Q: The target is an ANTAR domain-containing protein from Pseudonocardiaceae: MTAHEDIRDPSVERDQLRRAMETLPVIEQAKGMLMVLRGWSAEQAFAALKSISQHTNVKLHDVATVIVASGSHVEPPLPDPEAVRAVLDETRRSVLGSSFGE

The starting binder is an antibody Fv: VH: EVQLQQSGPDLVKPGASVKISCKTSGYTFTDYAMHWVKQSHGKSLEWIGGIYPKNGETSYNQKFKDKATMTVDKSSSTGYMELRSLTSEDSAVYYCTRVRKPGKSSYILAYWGQGTLVTVSS VL: DIQMTQTTSSLSASLGDRVTITCSASQGIFGFLNWYQQKPDGTVKLLIYYKKMLASGVPSRFSGSGSGTDYSLTISNLEPEDIATYYCQQGYSTSLTFGGGTKLEIK

Backbone model:
């Protein structure tokens, strides 16, 4: 019994790699978008995502999902429109420098 | 049952100010954002802004930020909107609204007051 | 700001008709589209939120659809109480905006 059964068959390895790439953590995708948008380091981008999650009380994965969808001009696949709006508002305020009323 | 009861109609002179009240009942006032909407005669609805009563945080339509001031009185569960330096362009019906879900960032206006007519005339 | 356009300002239909009211945005709003009904006495209520979700107490003859910039409200079996003006509203941007309204009348 080994932790190596994933490598025994090349087609299984290809499928696992494809699934990992297709499911690349949405958090890493969101970090990348923020890094390009703001010229931030990966650490700064991740800190911004965590801050948005904390201020909105929305799970980090869901925050990242909203940001990636918005940056890709795709409707977010999340079921809670108020949570999606909260993430968008906080992202505009903290990342894009938009101000809401004082 | 959620209710938003607005103050009655006002007839005011140009240059004056008016303060519209929105007394609420049937829900926890501090948990839900309140928004204000203007409807001029023969014209569409315009969003003025929103206020989150829990902490007083506001967001204004840029068009109205120098015209309107939103406040709340948590002890009476009442929101207020003051319009200053009134002109004929401010003659309209004004609505207060409550969002569908708790929080400050909601945009779905689930409950509406009956409206307050403001008429600005010399 | 995102401009919301309802090109039909007034619409006449017969009882029992299927009526569709359209609304378009000047840019994609990603389903952040609500519909409101304003009765002749000025009473306003939420009908549809997030393009297709029925608000509490709204009859199932009302439905919403759309994506991107183009959205619609459909009344599948027009009834007398449906005489009203219908407004769309986007909530994607920081500033909420409304369409110009479509007044529905019974022939």
């Amino acid at each position: 019994m080994t932790a190596h059964e994933d490598i025994r068959d090349p087609s299984v390895e290809r499928d696992q790699l494809r699934r990992a790439m297709e499911t690349l953590p949405v958090i890493e995708q969101a970090k990348g978008m923020l890094m390009v948008l703001r010229g931030w380091s990966a650490e700064q981008a991740f800190a911004a995502l965590k801050s948005i999650s904390q201020h909105t009380n929305v799970k980090l994965h869901d925050v990242a999902t909203v940001i990636v969808a918005s940056g890709s001009h795709v409707e977010p696949p999340l079921p809670d429109p108020e949570a999606v709006r909260a993430v968008l508002d906080e992202t505009r305020r903290s990342v894009l420098g938009s101000s809401f009323g004082e | 049952e959620v209710q938003l009861q607005q103050s009655g109609p006002d007839l005011v002179k140009p240059g004056a100010s008016v303060k519209i009240s929105c007394k609420t009942s049937g829900y926890t006032f501090t948990d839900y954002a309140m928004h204000w909407v203007k409807q001029s005669h023969g014209k569409s609805l315009e969003w003025i802004g929103g206020i989150y009563p829990k902490n007083g945080e506001t967001s204004y339509n840029q068009k109205f930020k120098d015209k309107a001031t939103m406040t709340v009185d948590k002890s009476s569960s009442t929101g207020y909107m003051e319009l200053r330096s009134l002109t004929s362009e401010d003659s309209a019906v004004y609505y207060c609204t409550r969002v569908r879900k708790p929080g400050k960032s909601s945009y779905i206006l689930a409950y509406w007051g009956q409206g307050t007519l403001v008429t600005v005339s010399s | 700001d995102i401009q919301m356009t309802q090109t039909t300002s007034s619409l006449s239909a017969s009882l029992g008709d299927r009526v569709t009211i359209t609304c378009s945005a000047s840019q994609g709003i990603f389903g952040f589209l609500n519909w409101y009904q304003q009765k002749p006495d000025g009473t306003v209520k939420l009908l549809i939120y997030y393009k297709k979700m029925l608000a509490s107490g709204v009859p199932s003859r009302f439905s919403g659809s759309g994506s991107g910039t183009d959205y619609s409200l459909t009344i599948s079996n027009l009834e007398p109480e449906d005489i009203a003006t219908y407004y769309c509203q986007q909530g994607y941007s920081t500033s909420l905006t409304f369409g110009g309204g479509t007044k529905l009348e019974i022939k």

Where does it sit?

A: On a patch of target helices and loop that includes acidic Glu75, Asp80, Glu82 and Asp89, basic Arg85 and Arg92, and nonpolar Val74, Pro81, Val84 and Leu88. Binder residues are marked HC (heavy chain) or LC (light chain), and numbering runs sequentially along each chain. All structures and binding effects here are computed predictions, not laboratory measurements.

Q: LC Ser93, in CDR-L3, makes a backbone hydrogen bond to target Arg85. Can LC Ser93Gly out-bind the starting template?

A: Yes, it is predicted to, and it becomes the template. The bond persists and LC Thr94 adds its own to target Arg85, while LC Phe32 loses target Leu88. Glycine's flexibility may help the backbone settle around the arginine.

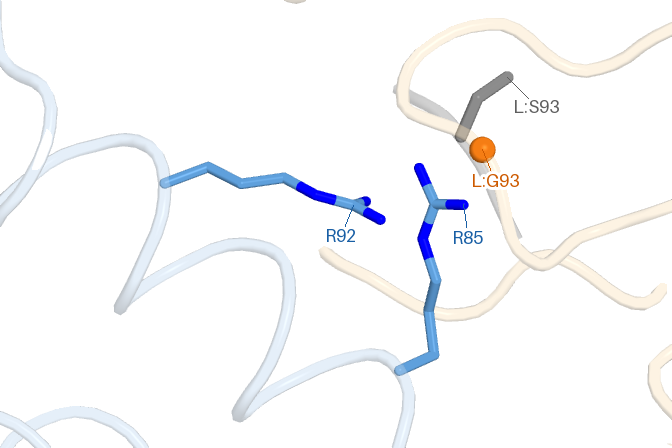
LC Ser93Gly near target Arg85 and Arg92, with the old side chain gray, the new residue orange and target residues blue. These views use one predicted model apiece and draw its polar contacts as dashes; the discussion ignores those that don't recur across predictions.

Q: LC Thr94 now bonds to target Arg85 through its backbone. In the model, does LC Thr94Phe tighten or loosen the complex?

A: Neither; the modelled complex is about as tight, so the template stays. The bond survives, and LC Phe32 shifts from target Arg85 to Pro81. A backbone contact probably depends little on this side chain.

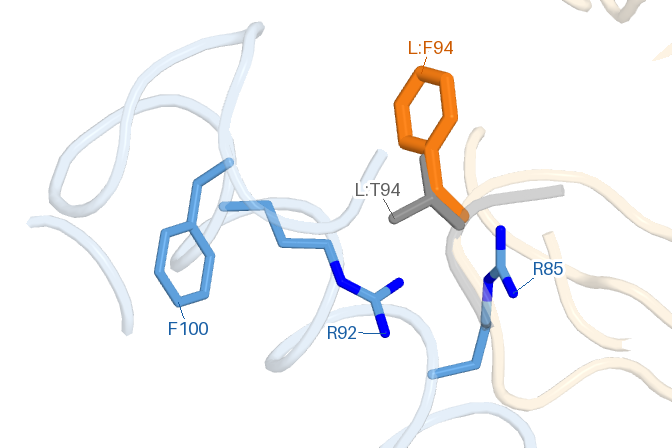
LC Thr94Phe with target Arg85, Arg92 and Phe100.

Q: HC Arg100, in CDR-H3, forms a salt bridge with target Glu82. Does HC Arg100Tyr improve complementarity?

A: No, predicted binding worsens. Tyrosine finds no lasting contact. HC Ser106 gains a hydrogen bond to target Glu82, but HC Tyr107 loses target Pro81 and LC Thr94 loses its backbone bond. The missing positive charge is the likely cause.

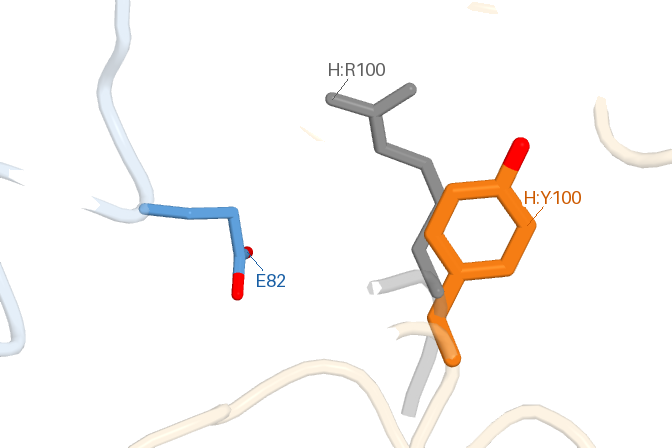
HC Arg100Tyr with target Glu82.

Q: LC Gly91, in CDR-L3, also makes a backbone bond to target Arg85. Can LC Gly91Ser out-bind the template?

A: No, it falls short in the prediction. The bond remains, but contacts elsewhere rearrange: HC Ile108 and LC Tyr49 replace HC Tyr107 on target Pro81, and HC Ser105 stops packing against target Asp89. Even a small side chain here may crowd neighbouring CDR-H3.

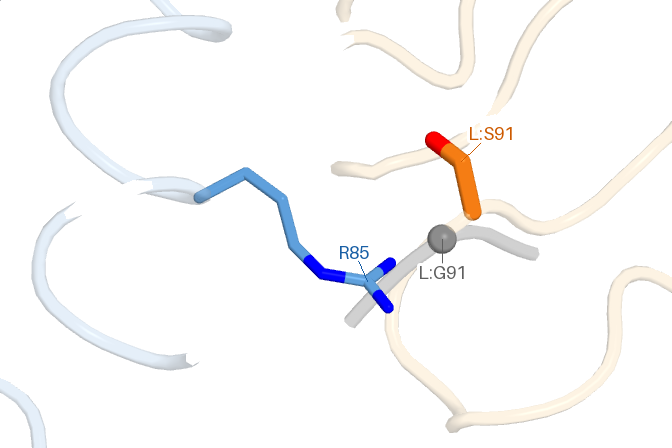
LC Gly91Ser with target Arg85.

Q: HC Lys101, in CDR-H3, forms a salt bridge with target Asp80 and lies against Glu82. Does HC Lys101His tighten or loosen the modelled complex?

A: It loosens it greatly. The model cannot place this mutant reliably, so its contacts are unknown. Histidine, shorter and mostly neutral, is presumably a poor substitute beside those acids.

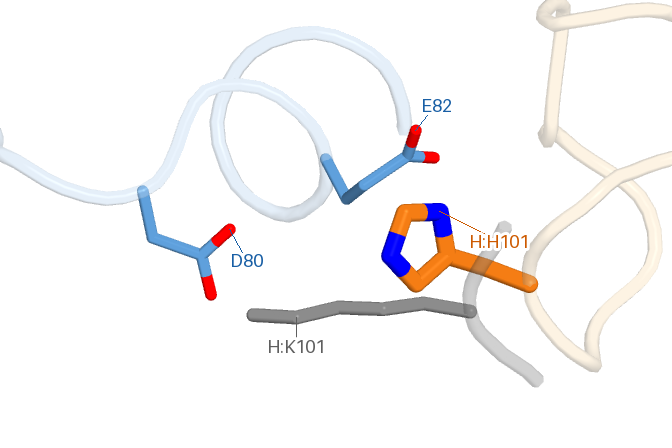
HC Lys101His with target Asp80 and Glu82.

Q: HC Ser106, in CDR-H3, only grazes target Glu82. Does HC Ser106His improve the fit?

A: No, computed binding worsens. Yet histidine rests against target Glu82 and hydrogen-bonds to its backbone, so the contacts do not explain the loss.

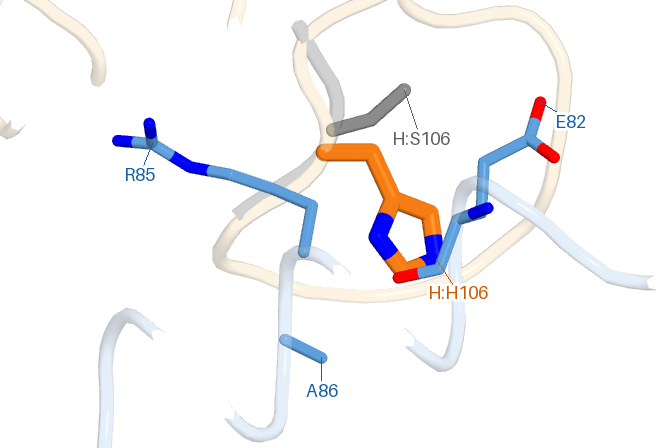
HC Ser106His with target Glu82, Arg85 and Ala86.

Q: LC Phe30, in CDR-L1, covers target loop residues His73, Val74 and Glu75. Can LC Phe30Tyr out-bind the template?

A: No, it roughly ties in the model and is not kept. Tyrosine preserves the packing and adds a hydrogen bond to target His73, which may only repay the cost of displacing water.

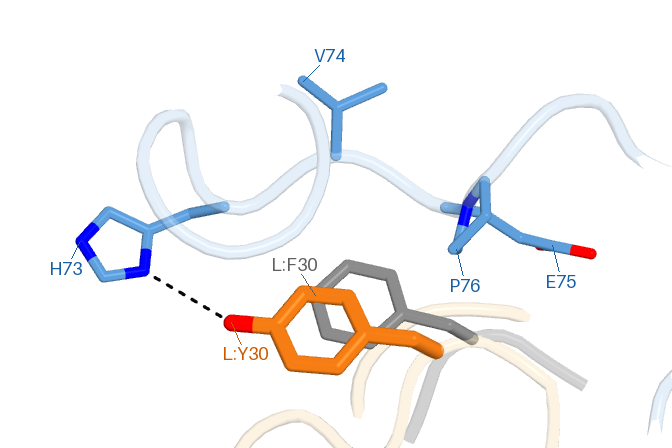
LC Phe30Tyr with target His73, Val74, Glu75 and Pro76.

Q: LC Tyr92, in CDR-L3, hydrogen-bonds to target Ser70, leans on Leu88 and makes a backbone bond to Arg92. Does LC Tyr92Asn tighten or loosen the predicted complex?

A: It loosens it. Asparagine makes backbone bonds to target Arg85 and Arg92 but loses Ser70 and Leu88, and the LC Thr94 bond disappears. LC Phe32 moves from target Arg85 to Leu88, apparently without making up for the tyrosine's reach and surface.

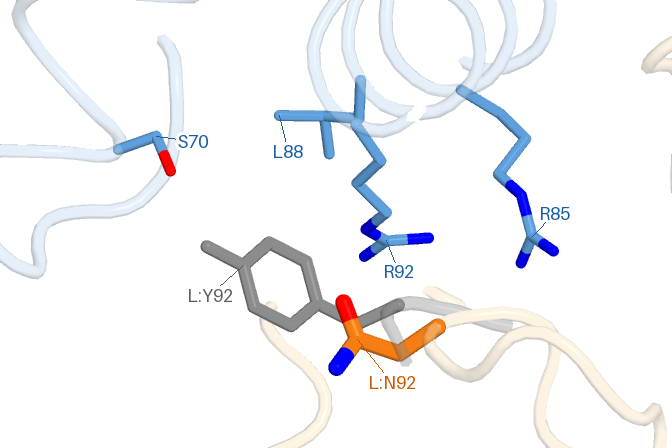
LC Tyr92Asn with target Ser70, Arg85, Leu88 and Arg92.

Q: Back at LC Phe30, against target His73, Val74 and Glu75, does LC Phe30Leu improve complementarity?

A: No, predicted binding is essentially unchanged, and the template stands. Leucine keeps those contacts and adds target Ser70, while LC Phe32 regains target Leu88. An aromatic ring seems dispensable here.

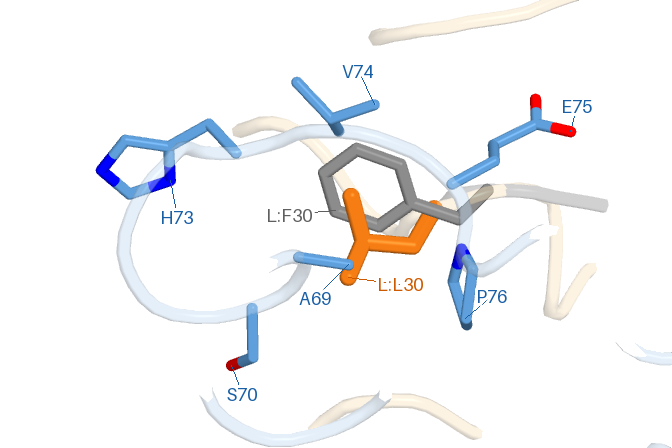
LC Phe30Leu with target Ser70, His73, Val74 and Glu75.

Q: HC Ser105, in CDR-H3, nestles against target Arg85, Ala86 and Asp89, hydrogen-bonding to the aspartate. Can HC Ser105Lys out-bind the template?

A: No, it is predicted to fall short. Lysine touches only target Asp89, without a salt bridge. LC Phe30 and LC Tyr50 also lose contacts with target Glu75, and LC Thr94 loses its bond. Small size probably matters more here than opposite charge.

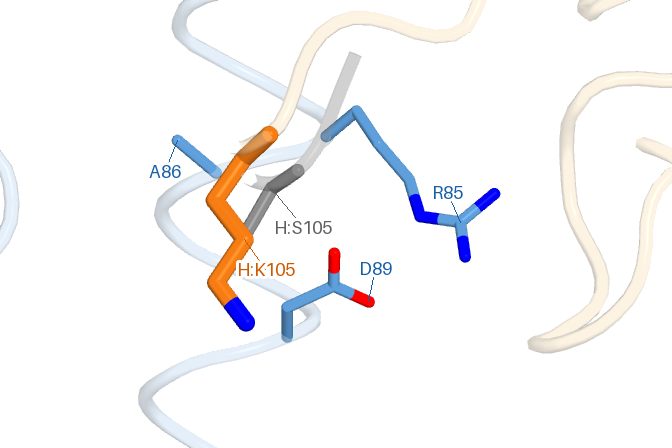
HC Ser105Lys with target Arg85, Ala86 and Asp89.

Q: LC Phe32, in CDR-L1, sits against target Val84 and Arg85. Does LC Phe32Leu tighten or loosen the modelled complex?

A: It tightens it, and this mutant becomes the template. Leucine touches only target Val84. LC Tyr50 trades its hydrogen bond with target Glu75 for one to the Leu78 backbone and meets Pro79, while HC Ile108 moves from target Glu82 to Pro81. The smaller side chain may let its neighbours seat better.

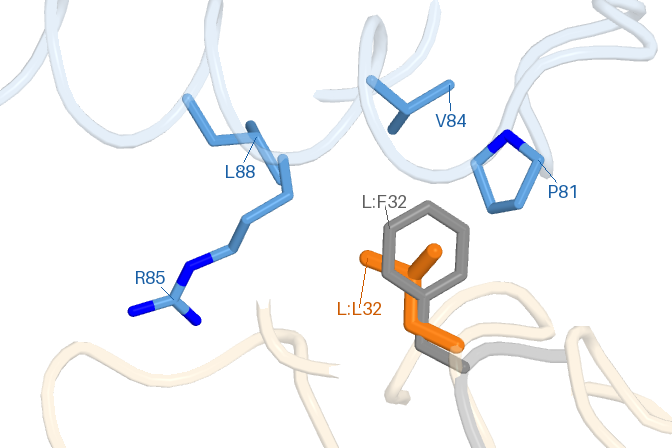
LC Phe32Leu with target Pro81, Val84, Arg85 and Leu88.

Q: LC Phe30 still contacts target His73, Val74 and Glu75. Does LC Phe30Ile improve the fit?

A: Yes, predicted binding improves, and the mutation joins the template. Isoleucine contacts target His73, Val74 and Pro76, and LC Lys51 gains packing against target Glu75. Branching near the backbone may suit this loop, though the tyrosine and leucine mutants carry LC Phe32, so the comparison is imperfect.

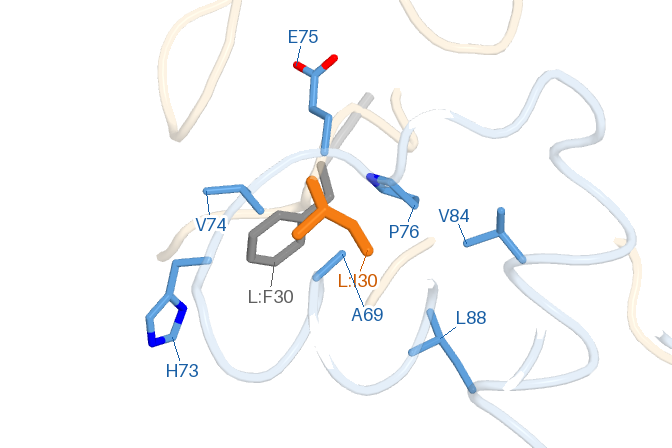
LC Phe30Ile with target His73, Val74, Glu75 and Pro76.

Q: HC Ile108, in CDR-H3, now rests on target Pro81. Can HC Ile108Val out-bind the template?

A: No, its computed binding falls short. Valine loses target Pro81 and merely brushes Glu82. It is probably too short to reach the proline.

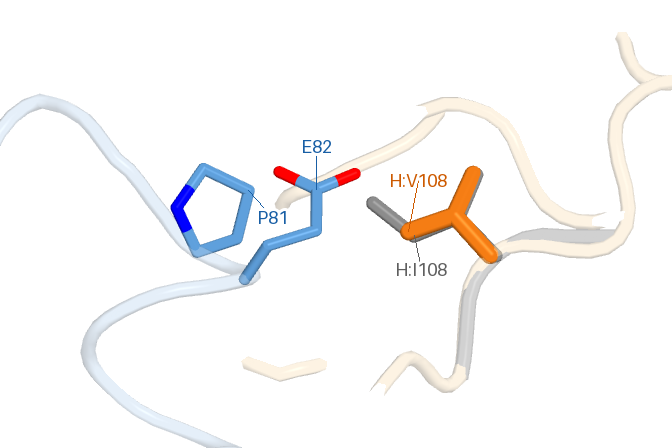
HC Ile108Val with target Pro81 and Glu82.

Q: HC Gly103, in CDR-H3, has no consistent target contact. Does HC Gly103Ile tighten or loosen the complex?

A: Neither; modelled binding is about the same, so glycine stays. Isoleucine meets target Glu82, and HC Lys101 gains a salt bridge to it. However, HC Ser105 loses its packing against target Arg85 and its bond to Asp89, so gains and losses may cancel.

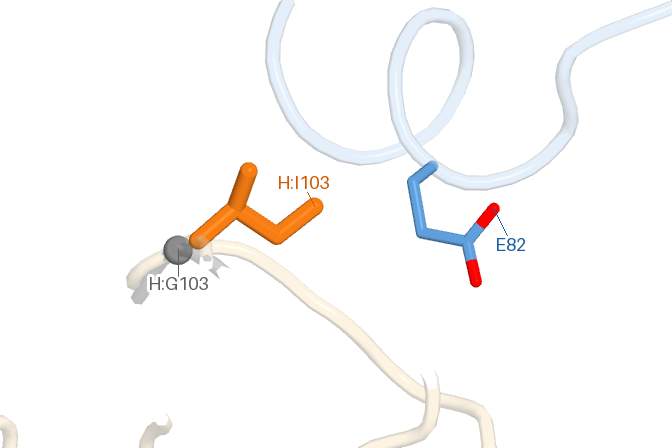
HC Gly103Ile with target Glu82.

Q: HC Arg100 retains its salt bridge with target Glu82. Does HC Arg100Gln improve complementarity?

A: No, predicted binding becomes far worse. Glutamine scarcely reaches target Glu82, although HC Ser106 and HC Ile108 pick up contacts there. As with tyrosine, neutral contacts seem unable to replace the charge pair.

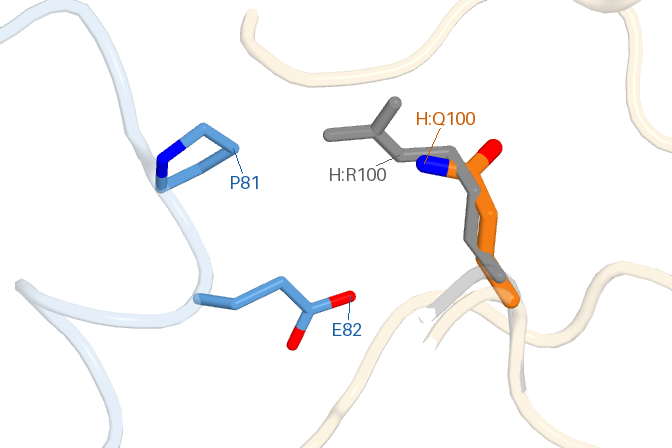
HC Arg100Gln with target Pro81 and Glu82.

Q: Which design comes out best overall?

A: The one carrying LC Ser93Gly, LC Phe32Leu and LC Phe30Ile. It is predicted to bind far better than the start, with a confidently modelled interface. Its sequence is: VH: EVQLQQSGPDLVKPGASVKISCKTSGYTFTDYAMHWVKQSHGKSLEWIGGIYPKNGETSYNQKFKDKATMTVDKSSSTGYMELRSLTSEDSAVYYCTRVRKPGKSSYILAYWGQGTLVTVSS VL: DIQMTQTTSSLSASLGDRVTITCSASQGIIGLLNWYQQKPDGTVKLLIYYKKMLASGVPSRFSGSGSGTDYSLTISNLEPEDIATYYCQQGYGTSLTFGGGTKLEIK

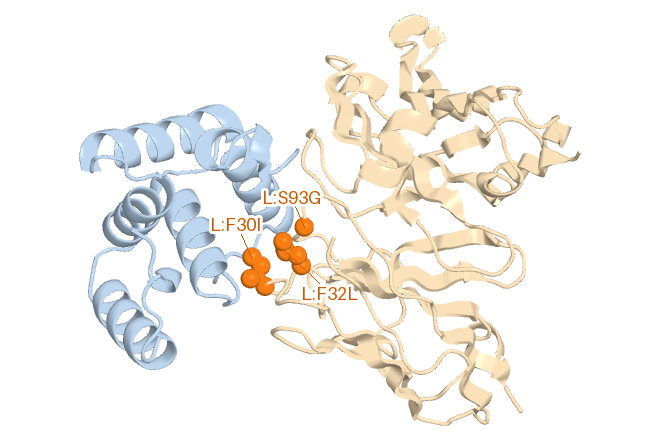
The whole final complex, with the target pale blue, the binder pale orange and the mutated side chains as orange spheres.

Q: What does this target want from a binder?

A: In CDR-H3, the predictions favor long, positive side chains, with HC Arg100 paired to target Glu82 and HC Lys101 to target Asp80. They also favor small, polar HC Ser105 by target Asp89, and the nonpolar reach of HC Ile108 at target Pro81.

In the light chain, they favor aliphatic LC Ile30 on the target loop and LC Leu32 on target Val84. Glycines at LC 91 and 93 suit the backbone that holds target Arg85, while LC Tyr92 spans target Ser70 and Leu88.

They disfavor removing either CDR-H3 charge, enlarging LC Gly91, HC Ser105 or HC Ser106, and shortening LC Tyr92 or HC Ile108. An extra contact alone does not promise better predicted binding.